This site on an anti-sigma factor from Actinomycetota poses a mixed chemical problem. Its strands and loops offer aliphatic side chains to cover, threonines and exposed backbone to hydrogen-bond, and arginines whose charge needs water or a partner. Our binder is a nanobody, numbered sequentially along its chain. Nothing here has been assayed: structures and effects on binding all come from a model.

Target sequence: MISMVGAGSERDARASIELQPQDEAGNWPMQVLVRGLEPSRDRDDFYELWLTRDGRTIASCGRFIVAGGLTTVQLSVPYGLRRYDGWVVTRAGSDEILLTTS

Starting nanobody: QVQLVESGGGLVQAGGSLRLSCAASGFSVSTHDMYWYRQAPGKEREWVAAIAYVEGITEYADSVKGRFTISRDNAKNTVYLQMNSLKPEDTAVYYCYVLLDSDYWGQGTQVTVSA

The predicted pose of the binder on its target:
């Protein structure tokens, strides 16, 4: 369980990531629950989960839209996760970090 | 074919209770987040309550916290909204909603709360 807390303009937002076992193809499935993010206005108003290293956003884990109050998303990535030191969430059209791991 | 059918609306006096039901078909409520929205006359539709498919995780709009409870019965593929301590401000058409490959809305059920 990886916990994310709100940053910047979304101080009350929270997320959790539950990594699932690596599958036979080498992918890392994960369940992401986000709470307190502003609902997406349309399908172009997406959020994106990223892996970071040394404060830089490096690898996308996927895009998702948010409905009222909370949203559960299934994502899957093919990366070697040990190369990264954190996770962040951003919103389409902005570089602002909305959620971050510690 | 995804369908959502709400029921249980009606006229009730302030302070009263109603239980809304949303019968789902074409997908399982056990594996998808489910939502209640409402729309009062002359106002935009607003989110009311959400239940994640992870059991025990719910969220509510501030205006209904402590009075409304969202729940689901996986065996009946149905989501509920228990509304207690109703106020005239709760008067609206209530909609069940699910976000899948598209936005799916029910037809709505009218709730009218008289003073």
């Amino acid at each position: 369980m990886i916990s994310m807390v709100g940053a910047g303009s979304e101080r009350d937002a929270r997320a959790s990531i539950e990594l699932q076992p690596q599958d036979e193809a080498g992918n890392w499935p994960m369940q992401v629950l986000v709470r307190g993010l502003e609902p997406s206005r349309d399908r172009d108003d997406f959020y994106e989960l990223w892996l970071t290293r040394d404060g830089r956003t490096i690898a996308s884990c996927g895009r998702f839209i948010v409905a009222g109050g909370l949203t559960t998303v299934q994502l899957s990535v093919p990366y070697g996760l040990r190369r990264y030191d954190g996770w962040v969430v951003t919103r389409a059209g902005s570089d602002e970090i909305l959620l971050t791991t510690s | 074919q995804v369908q959502l059918v709400e029921s249980g609306g009606g006229l009730v006096q302030a302070g009263g209770s109603l239980r809304l039901s949303c019968a789902a078909s074409g997908f399982s409520v056990s594996t998808h987040d489910m939502y209640w929205y409402r729309q009062a006359p002359g106002k935009e539709r607003e989110w009311v309550a959400a239940i994640a498919y992870v059991e025990g995780i719910t969220e509510y709009a501030d205006s209904v916290k402590g009075r409304f409870t969202i729940s689901r019965d996986n065996a009946k593929n149905t989501v509920y909204l228990q509304m207690n301590s109703l106020k005239p401000e709760d008067t609206a058409v209530y909609y069940c909603y699910v976000l899948l490959d598209s936005d799916y809305w029910g037809q709505g059920t009218q709730v009218t709360v008289s003073a």

Each step makes replacements in the current lead, the best design so far.

## Step 1: Asp33Ser and Tyr35Asp

With Asp33Ser and Tyr35Asp in CDR1, the predicted association deteriorates sharply, and no reliable complex emerges. In the lead, binder Asp33 packs against target Leu70 and hydrogen-bonds to the side chain and backbone of target Thr72. Binder Tyr35 covers target Ala67 and Gly68 and bonds to Leu70's backbone. The shorter replacements may not reach these partners, but their effects cannot be separated.

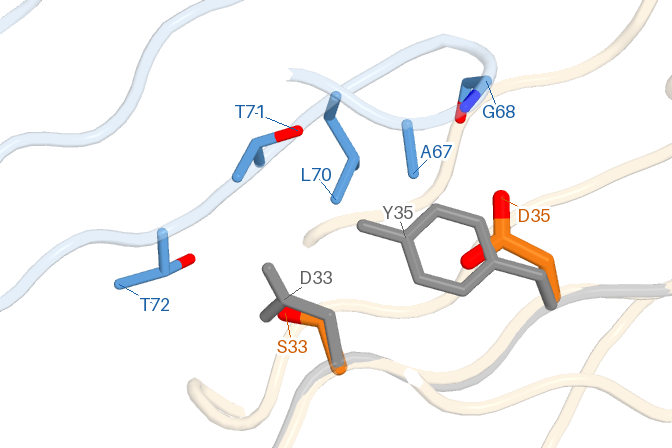
Asp33Ser and Tyr35Asp overlaid on the earlier pose near target Ala67, Gly68, Leu70 and Thr72, with old side chains gray, new ones orange and target residues blue. In every panel, a dashed line is a polar contact in that particular model; the text follows the consensus of the predictions, so the two can differ.

## Step 2: Tyr35Trp

Benchmarked against the current lead, the Tyr35Trp variant ranks higher for predicted binding. Tryptophan keeps tyrosine's contacts, adds packing on target Thr71 and gains a hydrogen bond to target Gly68's backbone. Glycine leaves the main chain accessible, which probably suits a broad ring carrying a hydrogen-bond donor. We carry Trp35 forward.

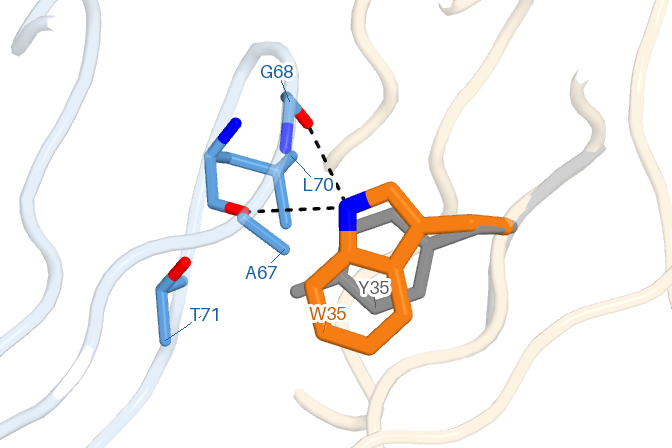
Tyr35Trp beside target Ala67, Gly68, Leu70 and Thr71.

## Step 3: Tyr53Asp and Thr58Leu

Here Tyr53Asp and Thr58Leu in CDR2 greatly lower predicted binding, leaving the pose uncertain. Binder Tyr53 packs on target Thr72 in the lead, and binder Thr58 makes a backbone hydrogen bond to target Arg35. Trading a ring for a short carboxylate could be costly, though either replacement might be responsible.

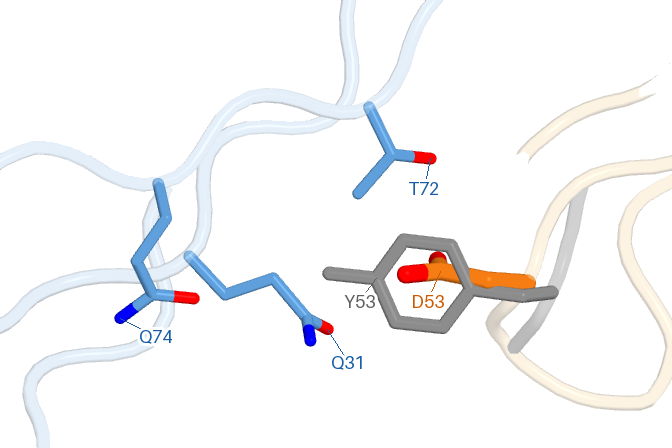
Tyr53Asp overlaid on the earlier pose near target Gln31, Thr72 and Gln74.

## Step 4: Tyr53Leu and Leu100Met

With Tyr53Leu and Leu100Met, the modelled association improves. Binder Leu53 still packs on target Thr72, so that contact needs no aromatic ring. In CDR3, Met100 keeps leucine's backbone hydrogen bond to target Arg43. These unchanged contacts neither explain the gain nor assign it to one replacement. Both enter the lead.

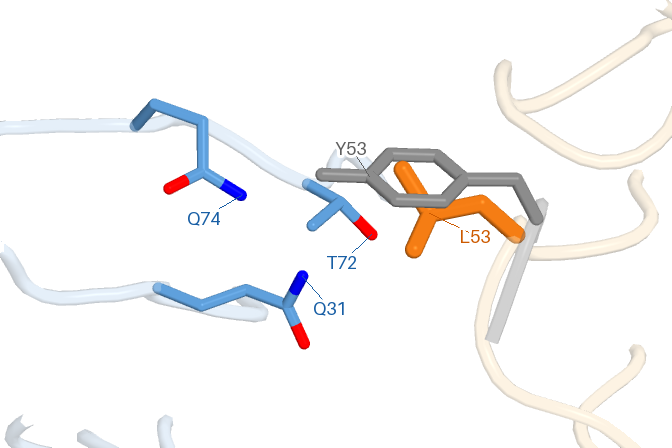
Tyr53Leu beside target Gln31, Thr72 and Gln74.

## Step 5: Asp33Tyr and Leu53Glu

Against the current lead, the Asp33Tyr, Leu53Glu variant ranks far lower for predicted binding and has no dependable pose. Binder Asp33 fits against target Leu70, Thr71 and Thr72, where tyrosine may be too bulky. Glutamate meanwhile puts charge where binder Leu53 packs on Thr72. Either could disturb this patch.

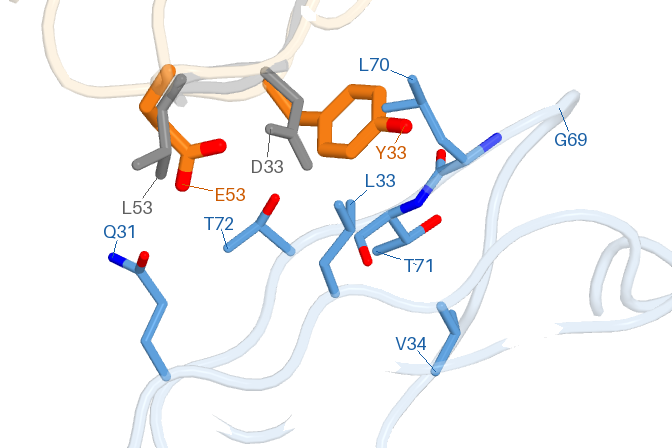
Asp33Tyr and Leu53Glu overlaid on the earlier pose near target Gln31, Leu70, Thr71 and Thr72.

## Step 6: Thr58Asn

Here Thr58Asn keeps predicted binding about steady. In the current lead, binder Thr58 only grazes target Arg35 and Leu70, and asparagine does the same. Exchanging small polar residues at the rim apparently matters little. Thr58 stays.

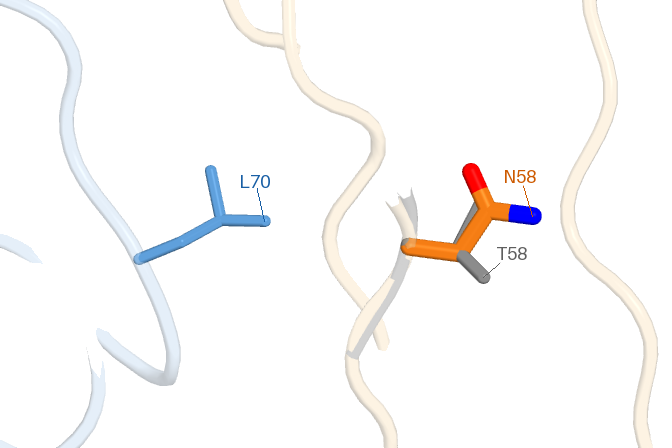
Thr58Asn near target Leu70.

## Step 7: Ala50Gly

With Ala50Gly in CDR2, the computed association weakens. Alanine's methyl group packs on target Leu70, whereas glycine hardly reaches it. Binder Trp35 picks up packing on that leucine, apparently without making up the loss. Even one methyl can be useful hydrophobic cover, so we keep Ala50.

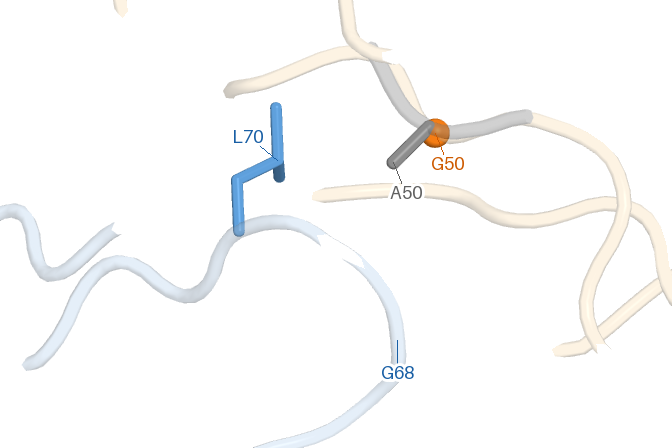
Ala50Gly beside target Gly68 and Leu70.

## Step 8: Ala52Asp and Thr58Pro

Compared with the lead, the Ala52Asp, Thr58Pro variant ranks far lower for predicted binding, with no convincing placement. Binder Ala52 also packs on target Leu70, where a carboxylate would plausibly shed water without finding a partner. Position 58 makes little contact, but proline could distort the binder's backbone. Both explanations remain open.

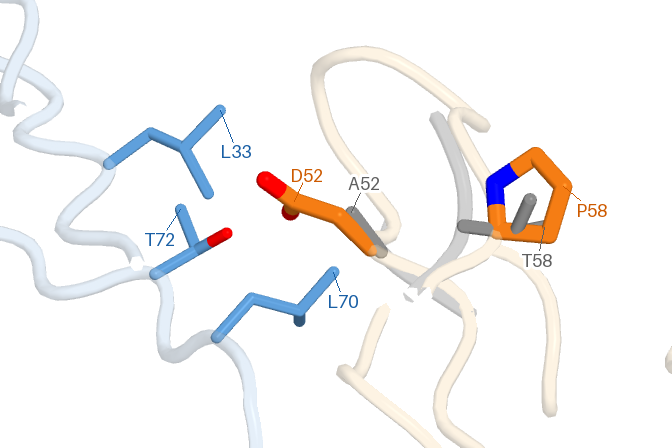
Ala52Asp and Thr58Pro overlaid on the earlier pose near target Leu33, Leu70 and Thr72.

## Step 9: Asp33Leu

Here Asp33Leu alone lowers predicted binding steeply, and the model cannot settle on a pose. Leucine branches much as aspartate does but cannot make its side-chain hydrogen bonds to target Thr72. This suggests that filling the space is not enough.

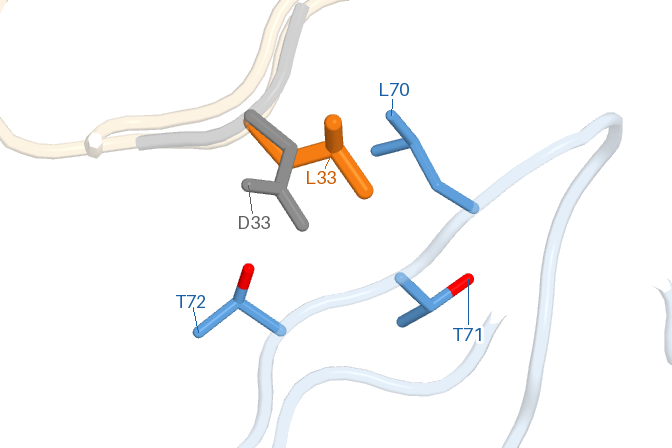
Asp33Leu overlaid on the earlier pose near target Leu70, Thr71 and Thr72.

## Step 10: Asp33Glu

With Asp33Glu, the predicted association deteriorates severely, again without a trustworthy pose. Glutamate preserves the charge but adds a methylene, which probably pushes the carboxylate out of position for target Thr72. Taken with the leucine result, this implies that both polarity and reach matter.

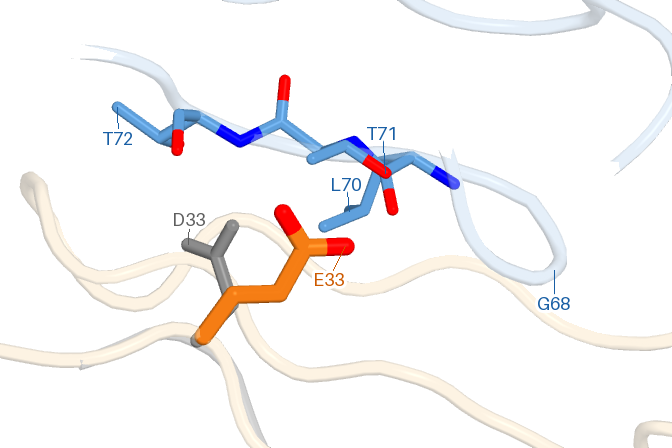
Asp33Glu overlaid on the earlier pose near target Gly68, Leu70, Thr71 and Thr72.

## Step 11: Leu99Asn

Benchmarked against the lead, the Leu99Asn variant ranks lower for predicted binding. In CDR3, Leu99 packs on target Ile65, which polar asparagine merely brushes. The backbone hydrogen bonds from binder Met100 and Asp101 to target Arg43 also vanish. The hydrophobic contact may therefore position the neighboring loop, and Leu99 remains.

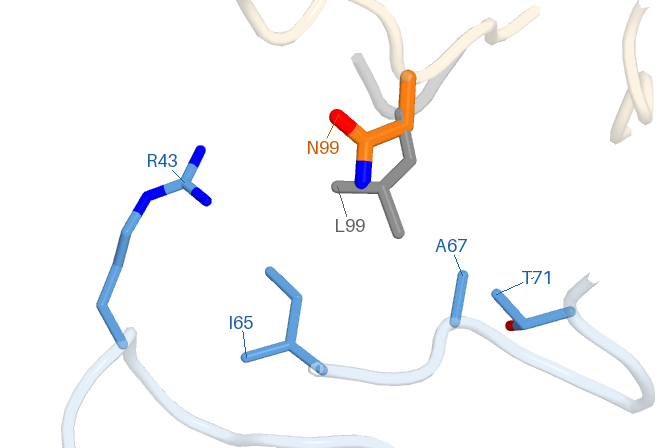
Leu99Asn near target Arg43, Ile65, Ala67 and Thr71.

## Step 12: Asp101Ile and Ser102Thr

Here Asp101Ile and Ser102Thr in CDR3 lower predicted binding. Position 101 retains its backbone hydrogen bond to target Arg43, and position 102 still only skims that residue, so the contacts do not explain the decline. Losing negative charge near an arginine might contribute, but neither replacement is tried alone. Neither is kept.

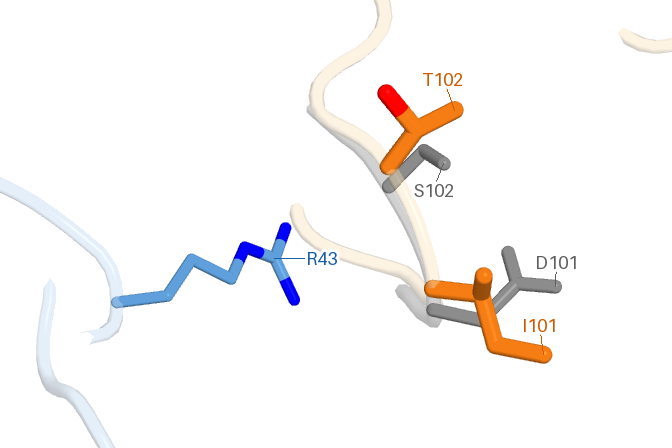
Asp101Ile and Ser102Thr near target Arg43.

## Step 13: Asp33Glu and Val54Ser

With Asp33Glu and Val54Ser, the modelled association falls away sharply and the pose is unresolved. Binder Val54, in CDR2, has only glancing contact with target Gln31. Asp33Glu already causes a large drop by itself, so we learn only that serine does not rescue it.

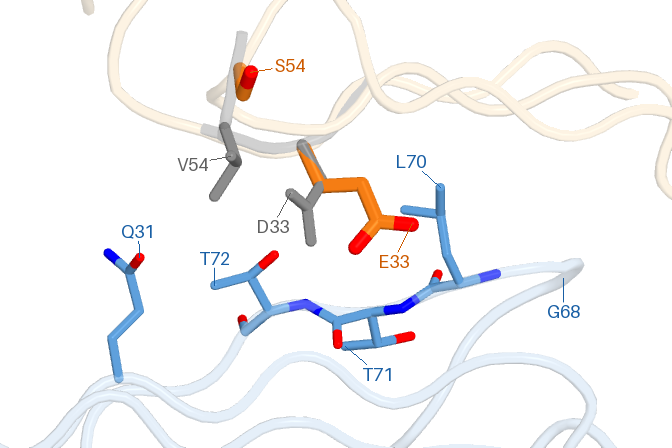
Asp33Glu and Val54Ser overlaid on the earlier pose near target Gln31, Leu70, Thr71 and Thr72.

## Step 14: Ser102Asn

Set against the lead, the Ser102Asn variant ranks about equally for predicted binding. Both side chains sit at the fringe of target Arg43, and the larger amide finds no new interaction. We retain serine.

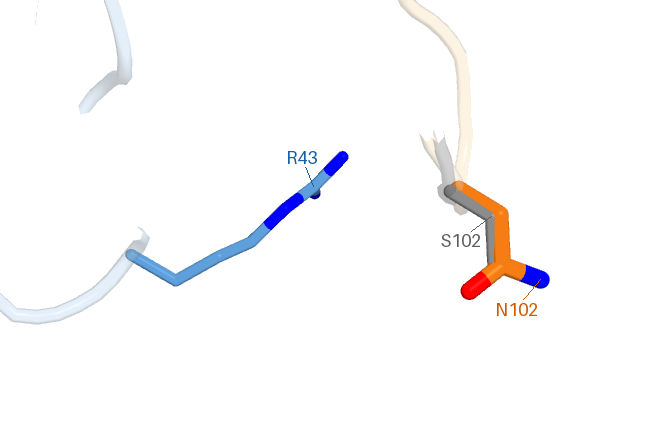
Ser102Asn near target Arg43.

## Step 15: Trp35Ala and Ile57Gly

Here Trp35Ala and Ile57Gly drastically lower predicted binding, yielding no credible complex. Alanine removes the binder's ring from target Ala67, Gly68 and Thr71, along with its hydrogen-bonding group. Glycine removes the CDR2 side chain that packs on target Leu33. Both strip away contact surface, and we cannot apportion the loss.

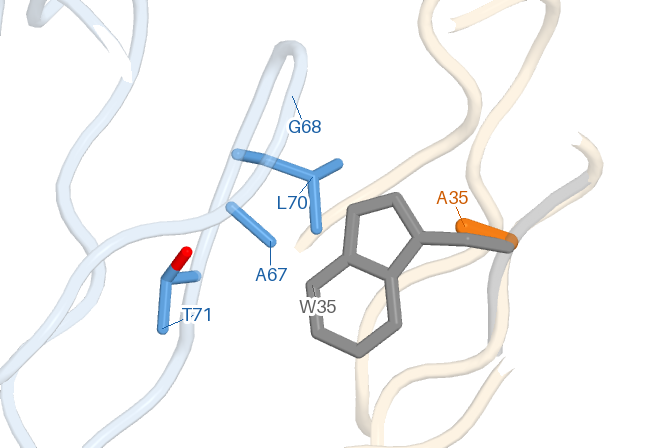
Trp35Ala overlaid on the earlier pose near target Ala67, Gly68, Leu70 and Thr71.

## Step 16: Ser102Ile

With Ser102Ile, the predicted association holds. Isoleucine, like serine and asparagine, scarcely meets target Arg43. Tolerance of both polar and hydrophobic residues suggests that this side chain contributes little. The lead is unchanged.

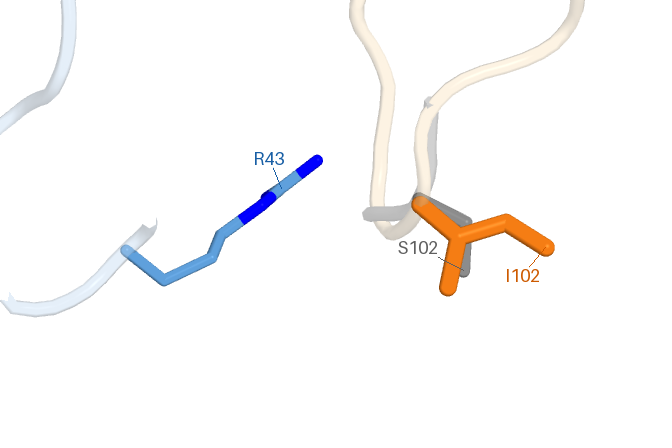
Ser102Ile near target Arg43.

## What the predictions favor

The best design is the lead from step 4, carrying Tyr35Trp, Tyr53Leu and Leu100Met. It ranks far above the start for predicted binding, with a confidently modelled interface.

Final nanobody: QVQLVESGGGLVQAGGSLRLSCAASGFSVSTHDMWWYRQAPGKEREWVAAIALVEGITEYADSVKGRFTISRDNAKNTVYLQMNSLKPEDTAVYYCYVLMDSDYWGQGTQVTVSA

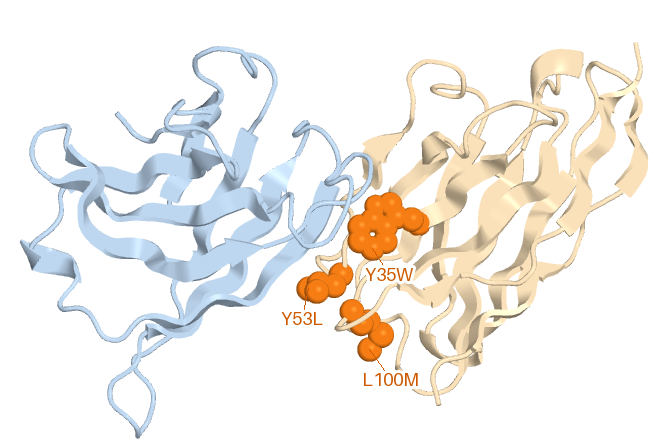
The final complex, with the target pale blue, the binder pale orange and side chains that differ from the start as orange spheres.

The predictions favor a binder built around the target's stretch from Ala67 to Thr72. Binder position 33 needs aspartate's short polar reach to Thr72, and position 35 does best with tryptophan spread over the glycine-containing loop. Nonpolar side chains supply the surrounding cover: binder Ala50 and Ala52 on target Leu70, Leu53 on Thr72, Ile57 on Leu33, and Leu99 on Ile65. The backbone of binder Met100 and Asp101 engages target Arg43.

Other contacts persist without being varied. The binder's framework residues Tyr37 and Trp47 bond to target Gly68's backbone, while binder Glu59 and Asp103 form salt bridges with target Arg35 and Arg43, respectively.

Binder position 102 appears permissive, and 58 accepts asparagine. The predictions argue against lengthening Asp33 or making it hydrophobic, removing Ala50's methyl, and putting a polar residue such as asparagine at 99. Acids at 35, 52 or 53, proline at 58, and truncation of Trp35 or Ile57 are also suspect, though that evidence comes only from paired replacements.